The target is the sporulation protein YqfC from Halobacteroidaceae, represented here by a sequence that may be a single domain of it.

Target sequence: MRDQDKIKAKLAKLFDLPQDVLLNLPVISIIGNLNIKVENHRGIIKYTPELVKIKASKGELLITGKELIIEKLSKEKVMVTGKITDLSFDLL

The site includes a target strand running from K83 to D90, neighbouring strand residues I28 and I30, and a loop carrying N33 and L34. It extends across a helix bearing L11, L14 and F15 and the loop that follows.

Starting binder: SRRYRVRLPQGPNGEPTVPGLIDAIEQAIRALEGLKREIAAPGISPEARRDAIQMAFEMRSVLRGLLRALPEQIEREERERRAQ

This is the structural model for those sequences.
Amino acid sequence: MRDQDKIKAKLAKLFDLPQDVLLNLPVISIIGNLNIKVENHRGIIKYTPELVKIKASKGELLITGKELIIEKLSKEKVMVTGKITDLSFDLL
Amino acid sequence: SRRYRVRLPQGPNGEPTVPGLIDAIEQAIRALEGLKREIAAPGISPEARRDAIQMAFEMRSVLRGLLRALPEQIEREERERRAQ
């Protein structure tokens, strides 16, 4: 089995989760070199040019940097751009 | 209190580096593995299981985003090397 095939099989097994939870869960995407899109977020906890904190369902996304801008793409969908220096996601 | 963290520090140009993305991917994989063990644990309460499943779905979303970003950053760093 090729190394690529072994990696794909491991990821497929890892991604297999129970389907008995039918909630509209947050989707967090890293787009391009520094665009962070968050769908179905549960609120923007803090927003300054140096720090953005966004609530997911069970976790929190923390973005630090400079000249950070939140663009509201829709009611529950935002994009964060700017000079990002650190990104973390915490499950609480 | 925090149970799991995935951290992605940026490089000098404000972009993630390939090693940083690989490390963040490993962090997310370990978190998801831990959550899947919790979901499968004997005697887990229905409420704790539901919470762990929700956490696992969120971590899967983070991991998918990191996995998409990695080939893009690899290509960018290779283009920079060829231009030198």

This 84-residue minibinder lays a short strand alongside the target's, then continues through a loop into two helices. All structures and binding effects described here come from computation, and none has been measured. Each variant is built on and compared with the baseline, the best design up to that point.

## Variant 1: Q10R

Q10R, in the loop after the binder's strand, is predicted to be strongly beneficial. Q10 lies against target I84 and T85, with a backbone hydrogen bond to T85. R10 instead rests on target K83 and bonds to the backbone of I84. Arginine and lysine are both positive, so any advantage probably comes from reach and hydrogen bonding rather than charge pairing. The binder's strand also rearranges its bonds, with Y4 now pairing with target F89. This becomes the baseline.

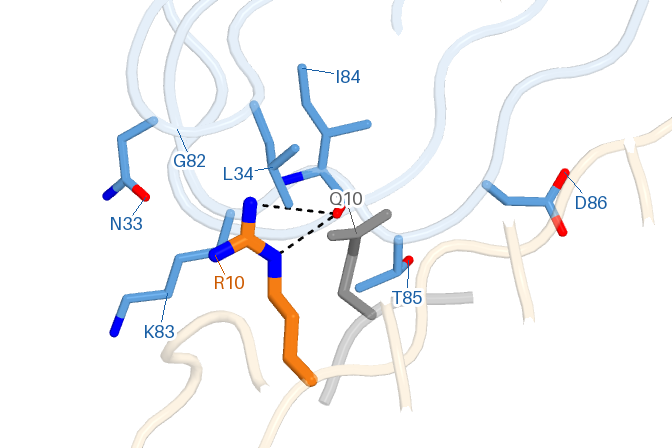
Q10R near target K83, I84 and T85, with the old side chain in gray, the new one in orange and target residues in blue. In every panel, a dashed line is a polar contact in that particular model; the text counts only contacts that most of the models share.

## Variant 2: N13T/P16H

With N13T/P16H, both in the same binder loop, predicted binding is much weaker. N13 only grazes target K83, and T13 has no stable partner. H16 touches target L34 just as proline does, but the pose shifts and binder L8 leaves target I84 and T85. Losing proline's rigidity may unsettle the loop, although the two substitutions cannot be separated. Neither is kept.

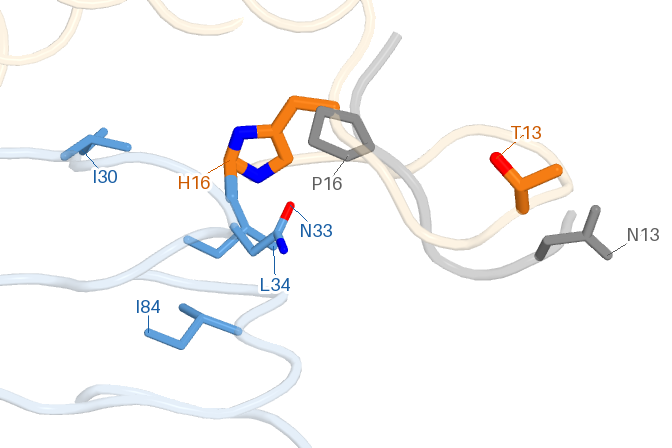
N13T/P16H with target I30, N33, L34 and I84.

## Variant 3: Y4W/E58V

Y4W/E58V, altering the binder's strand and second helix, outperforms the baseline in silico. Y4 packs only against target F89, whereas W4 spreads over I28, L87, S88 and F89 and retains the backbone bond to F89. E58 sits against target P26, I28 and F89 and bonds to the I28 backbone; V58 gives up that bond and contacts L25 and I28. A broader ring and the removal of a charge both plausibly suit this hydrophobic patch, so the credit belongs to the pair. Both are carried forward.

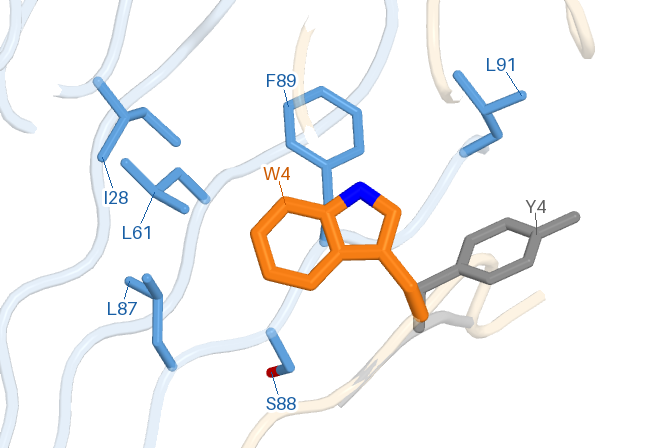
Y4W beside target I28, L87, S88 and F89.

## Variant 4: R10Q

R10Q, which restores the original loop residue, is far inferior by the score. Glutamine still bonds to the backbone of target I84, but it rests on T85 and no longer reaches K83. Because that bond survives, the preference for arginine more likely reflects its longer side chain lying along K83. R10 stays.

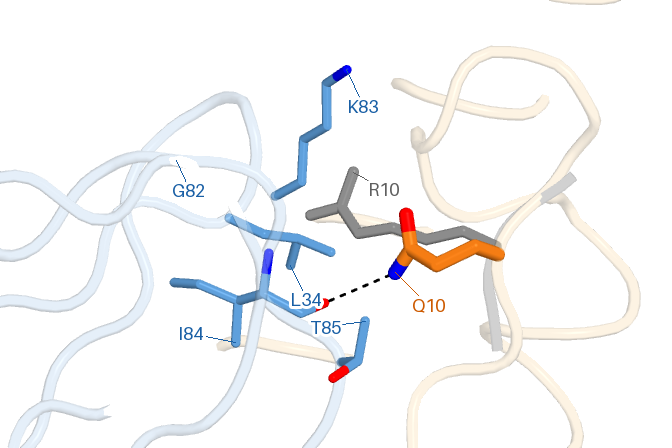
R10Q near target K83, I84 and T85.

## Variant 5: W4R

W4R, in the binder's strand, is predicted to be strongly deleterious. The backbone bond to target F89 persists, but tryptophan's packing against I28, L87, S88 and F89 disappears and the pose shifts. Strand pairing alone seems insufficient here: a flexible, charged side chain is a poor substitute for a flat ring on a nonpolar surface. W4 is retained.

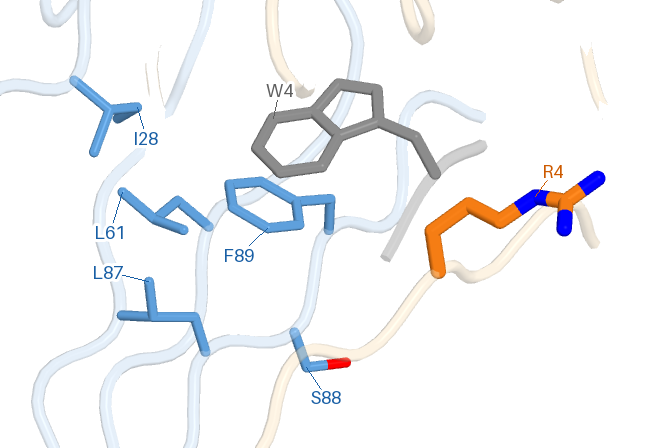
W4R with target I28, L87, S88 and F89.

## Variant 6: G65F

G65F, in the second helix, gives a much poorer predicted binder. Glycine scarcely meets target I30, while phenylalanine presses against I30, N33 and L34. Meanwhile binder P16 loses target L34, and binder L8 loses target T85. The ring may be crowding space that the binder's loop needs, so its added contacts come at the expense of existing ones. Glycine stays.

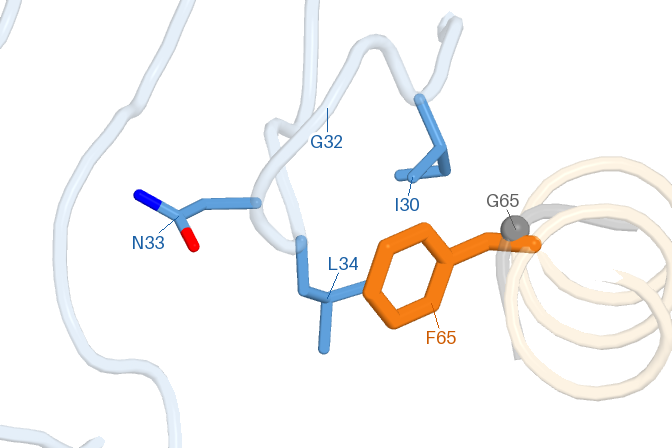
G65F near target I30, N33 and L34, with the old binder superimposed on the new pose.

## Variant 7: R2F/R3S

R2F/R3S, at the start of the binder's strand, is superior by the score. R2 touches target S88 and forms a salt bridge with D90; F2 instead packs against L91 and pairs with its backbone. R3 contacts target L91 and the F89 backbone, whereas S3 sits against D90. Binder M55 also gains contact with target L91. Nonpolar cover for that leucine may outweigh the lost salt bridge, though neither substitution is tested alone. The pair joins the baseline.

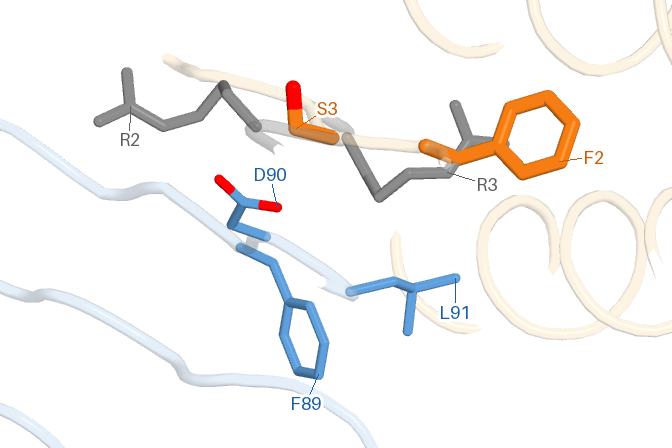
R2F/R3S beside target F89, D90 and L91, with the old binder overlaid on the new pose.

## Variant 8: K36E/R49H

K36E/R49H, with one substitution in each helix, underperforms in silico. K36 bonds to the backbone of target K13, L14 and D16 and lies against L14 and L17, while R49 forms a salt bridge with target D20. Neither replacement holds a lasting contact. Both remove positive charge facing the end of the target helix and its acidic loop, and either could contribute to the loss. The baseline is unchanged.

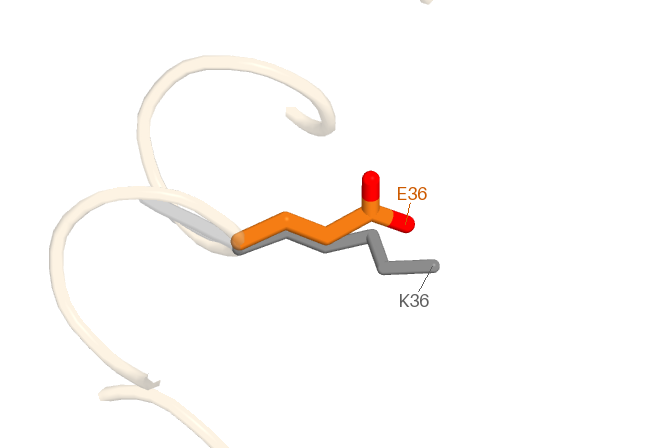
The K36E substitution, with the old binder overlaid on the new pose and no target residue close enough to draw.

## Variant 9: R7M

For R7M, in the binder's strand, predicted binding is weaker. Arginine and methionine both merely brush target T85 and D86, so the local contacts do not explain the result. Elsewhere, binder F2 loses target L91 and binder L32 loses target F15, with no clear link to the substitution. It is dropped.

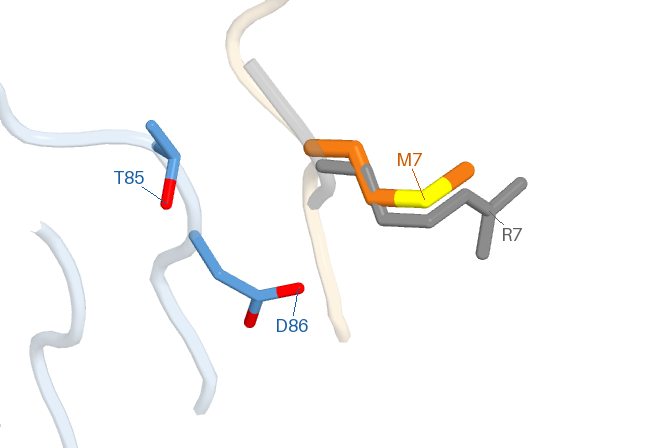
R7M next to target T85 and D86.

## Variant 10: R7N/P16N

R7N/P16N, in the strand and the loop after it, is predicted to be neutral. Where R7 makes only glancing contact, N7 hydrogen bonds to target D86 and the T85 backbone. N16 preserves proline's contact with target L34 and replaces packing against N33 with a hydrogen bond. Exposed hydrogen bonds compete with water, which may explain why they bring no net gain. Neither substitution is adopted.

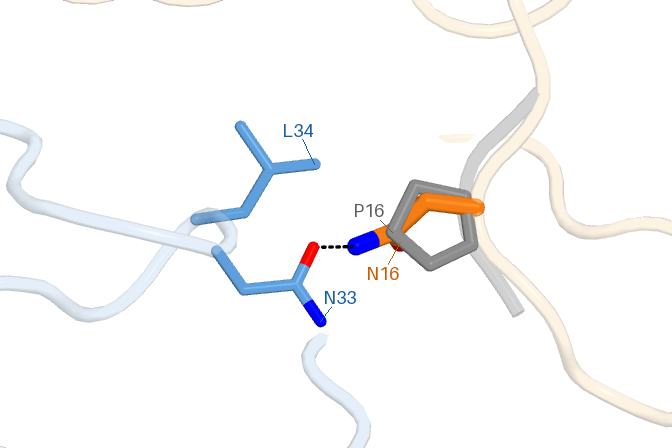
P16N beside target N33 and L34.

## Variant 11: L66E

L66E, in the second helix, is predicted to be deleterious. Both side chains contact target I30, but glutamate brings a charge to a hydrophobic residue, probably at a cost in lost solvation. The binder's first helix also loses packing against target L14 and L34. Leucine is kept.

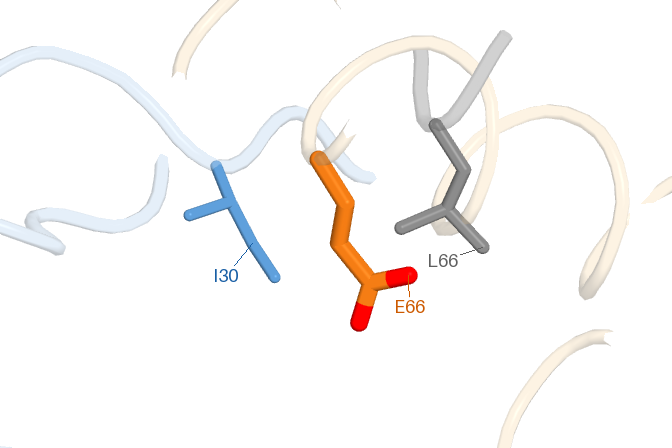
L66E against target I30.

## Variant 12: L32R

L32R, in the first helix, yields a poorer predicted binder. Leucine nestles against target L14 and F15, whereas arginine finds no consistent partner. Binder I29 also loses target L14, and binder K36 loses its bonds to the target K13 and L14 backbone. A charge in this nonpolar cluster appears to loosen the neighbouring contacts as well. L32 remains.

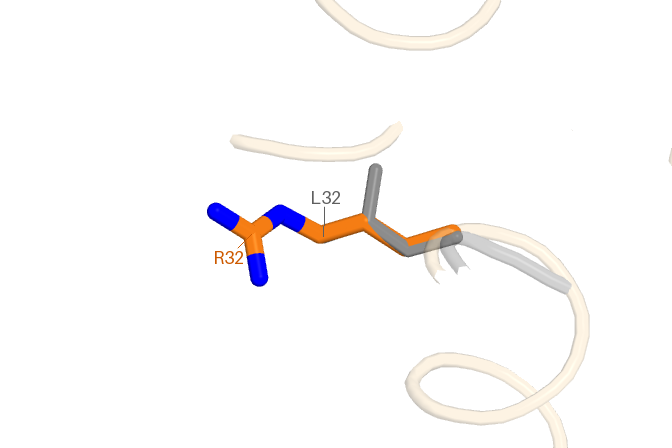
L32R, with the old binder superimposed on the new pose and no target residue near enough to show.

## Variant 13: K36E

K36E on its own, in the first helix, is inferior by the score. Lysine's bonds to the target K13, L14 and D16 backbone vanish, along with its packing against L14 and L17. The end of a helix exposes carbonyl oxygens, which lysine can cap and glutamate would tend to repel. This substitution is therefore enough to weaken predicted binding without R49H, and it is discarded.

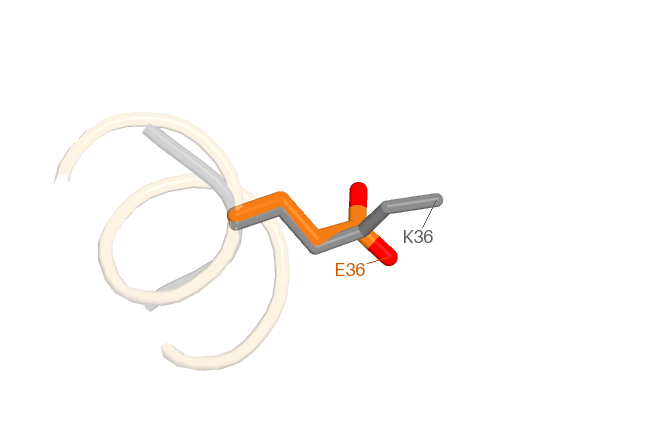
K36E, with the old binder laid over the new pose and no target residue within drawing range.

## Variant 14: K36Y/V58F

K36Y/V58F, changing both helices, underperforms by a wide margin in silico. Y36 keeps lysine's packing against target L14 and L17, but bonds only to the L14 backbone. V58 contacts target L25 and I28, whereas F58 reaches I28, L61, L87, S88 and F89, and binder W4 loses target I28 and L87. The two rings seem to compete for one patch, although reduced helix capping could also contribute. The baseline stands.

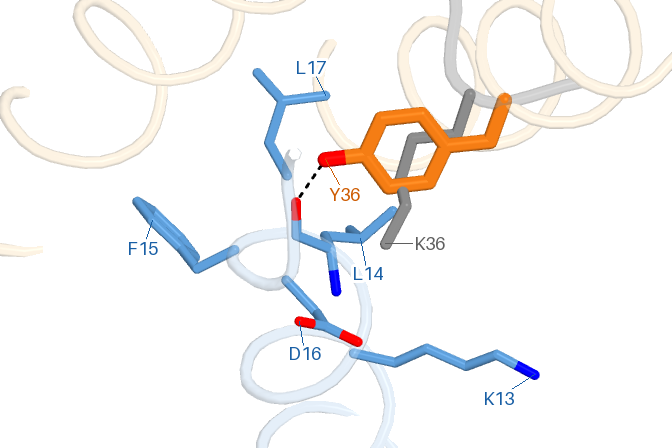
K36Y near target K13, L14, F15, D16 and L17.

## Variant 15: K36F/R76Q

With K36F/R76Q, again one substitution per helix, predicted binding is weaker. F36 packs against target K10, L11 and L14, but its ring cannot donate lysine's hydrogen bonds. The pose shifts, and binder I29 and L32 lose target L14. R76 only skims target N33, and Q76 makes no steady contact. Position 36 is the likelier cause, though it is not isolated here. Neither change is carried forward.

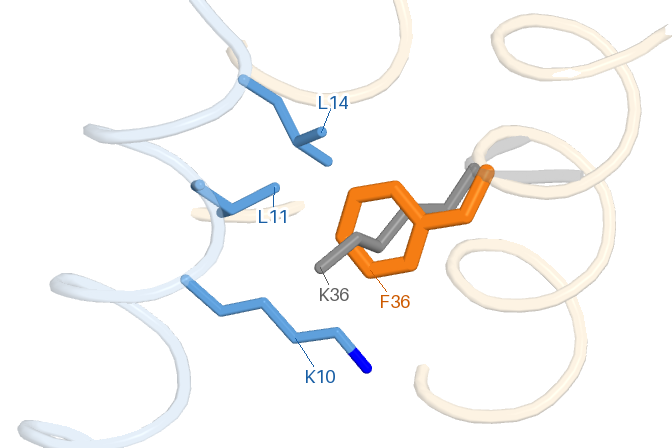
K36F with target K10, L11 and L14, the old binder overlaid on the new pose.

## Variant 16: W4Y/F57Y

W4Y/F57Y, in the strand and second helix, is predicted to be markedly deleterious. Y4 holds the backbone bond to target F89 but lacks tryptophan's broad packing. F57 contacts target L17 and L23, while Y57 contacts L17, P18 and L25 and bonds to the P18 backbone. The loss at position 4 echoes W4R, but an effect of the added hydroxyl at 57 cannot be excluded. Both are rejected.

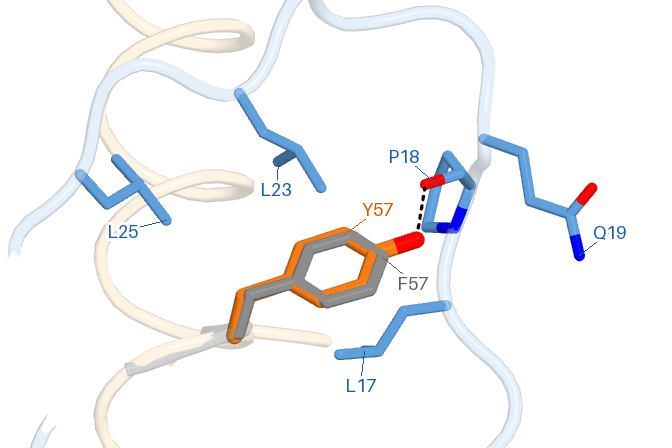
F57Y among target L17, P18, L23 and L25.

## Variant 17: E47Q

E47Q, early in the second helix, leaves predicted binding essentially unchanged. Glutamate forms a salt bridge with target K58, which glutamine hardly touches. The bridge appears dispensable, perhaps because binder D51 also pairs with that lysine. The baseline keeps E47.

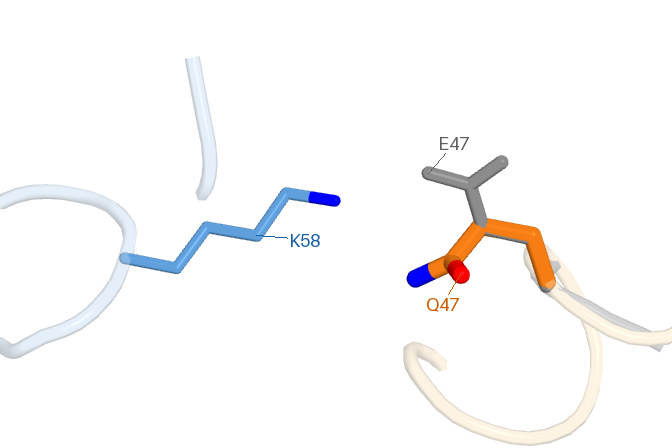
E47Q beside target K58.

## Variant 18: P16V/I29K

P16V/I29K, in the loop and first helix, is a poorer predicted binder than the baseline. V16 retains proline's contact with target L34 but not N33. I29 packs against target L14, whereas K29 has no stable partner, and binder L32 loses target L14 and F15. The pattern resembles L32R, suggesting that charge again disturbs this cluster, though P16V may share the cost. Neither is kept.

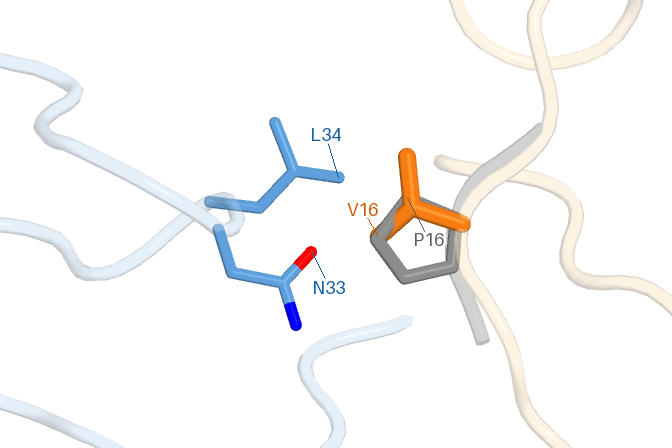
P16V near target N33 and L34, with the old binder superimposed on the new pose.

## The final design

The best design overall is variant 7, which carries R2F/R3S/Y4W/Q10R/E58V. Its predicted binding is much stronger than that of the starting binder, and its interface is modelled with confidence.

Final binder: SFSWRVRLPRGPNGEPTVPGLIDAIEQAIRALEGLKREIAAPGISPEARRDAIQMAFVMRSVLRGLLRALPEQIEREERERRAQ

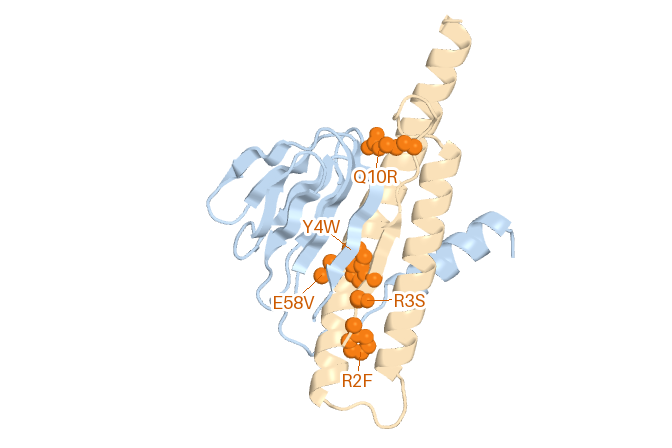
The whole final complex, with the target in pale blue, the binder in pale orange and side chains that differ from the start as orange spheres.

## What this target wants

The predictions favor a binder strand that pairs with the target's backbone from T85 to L91, supported by well-fitted side chains. The clearest preferences are tryptophan at binder position 4, covering target I28, L87 and F89, and arginine at 10, reaching target K83. A compact valine at 58 and the F2/S3 combination are also favored, though only as parts of paired substitutions.

On the helices, the predictions favor nonpolar residues at binder positions 29 and 32 against target L14 and F15, and at 66 against target I30. Lysine at 36, capping the target helix, fares better than every replacement tried.

The changes to avoid are charges in those hydrophobic patches, a bulky ring at 65, and probably one at 58 that competes with W4. Peripheral polar contacts appear to matter less, since adding hydrogen bonds at binder positions 7 and 16 or removing the salt bridge at 47 makes little difference to predicted binding.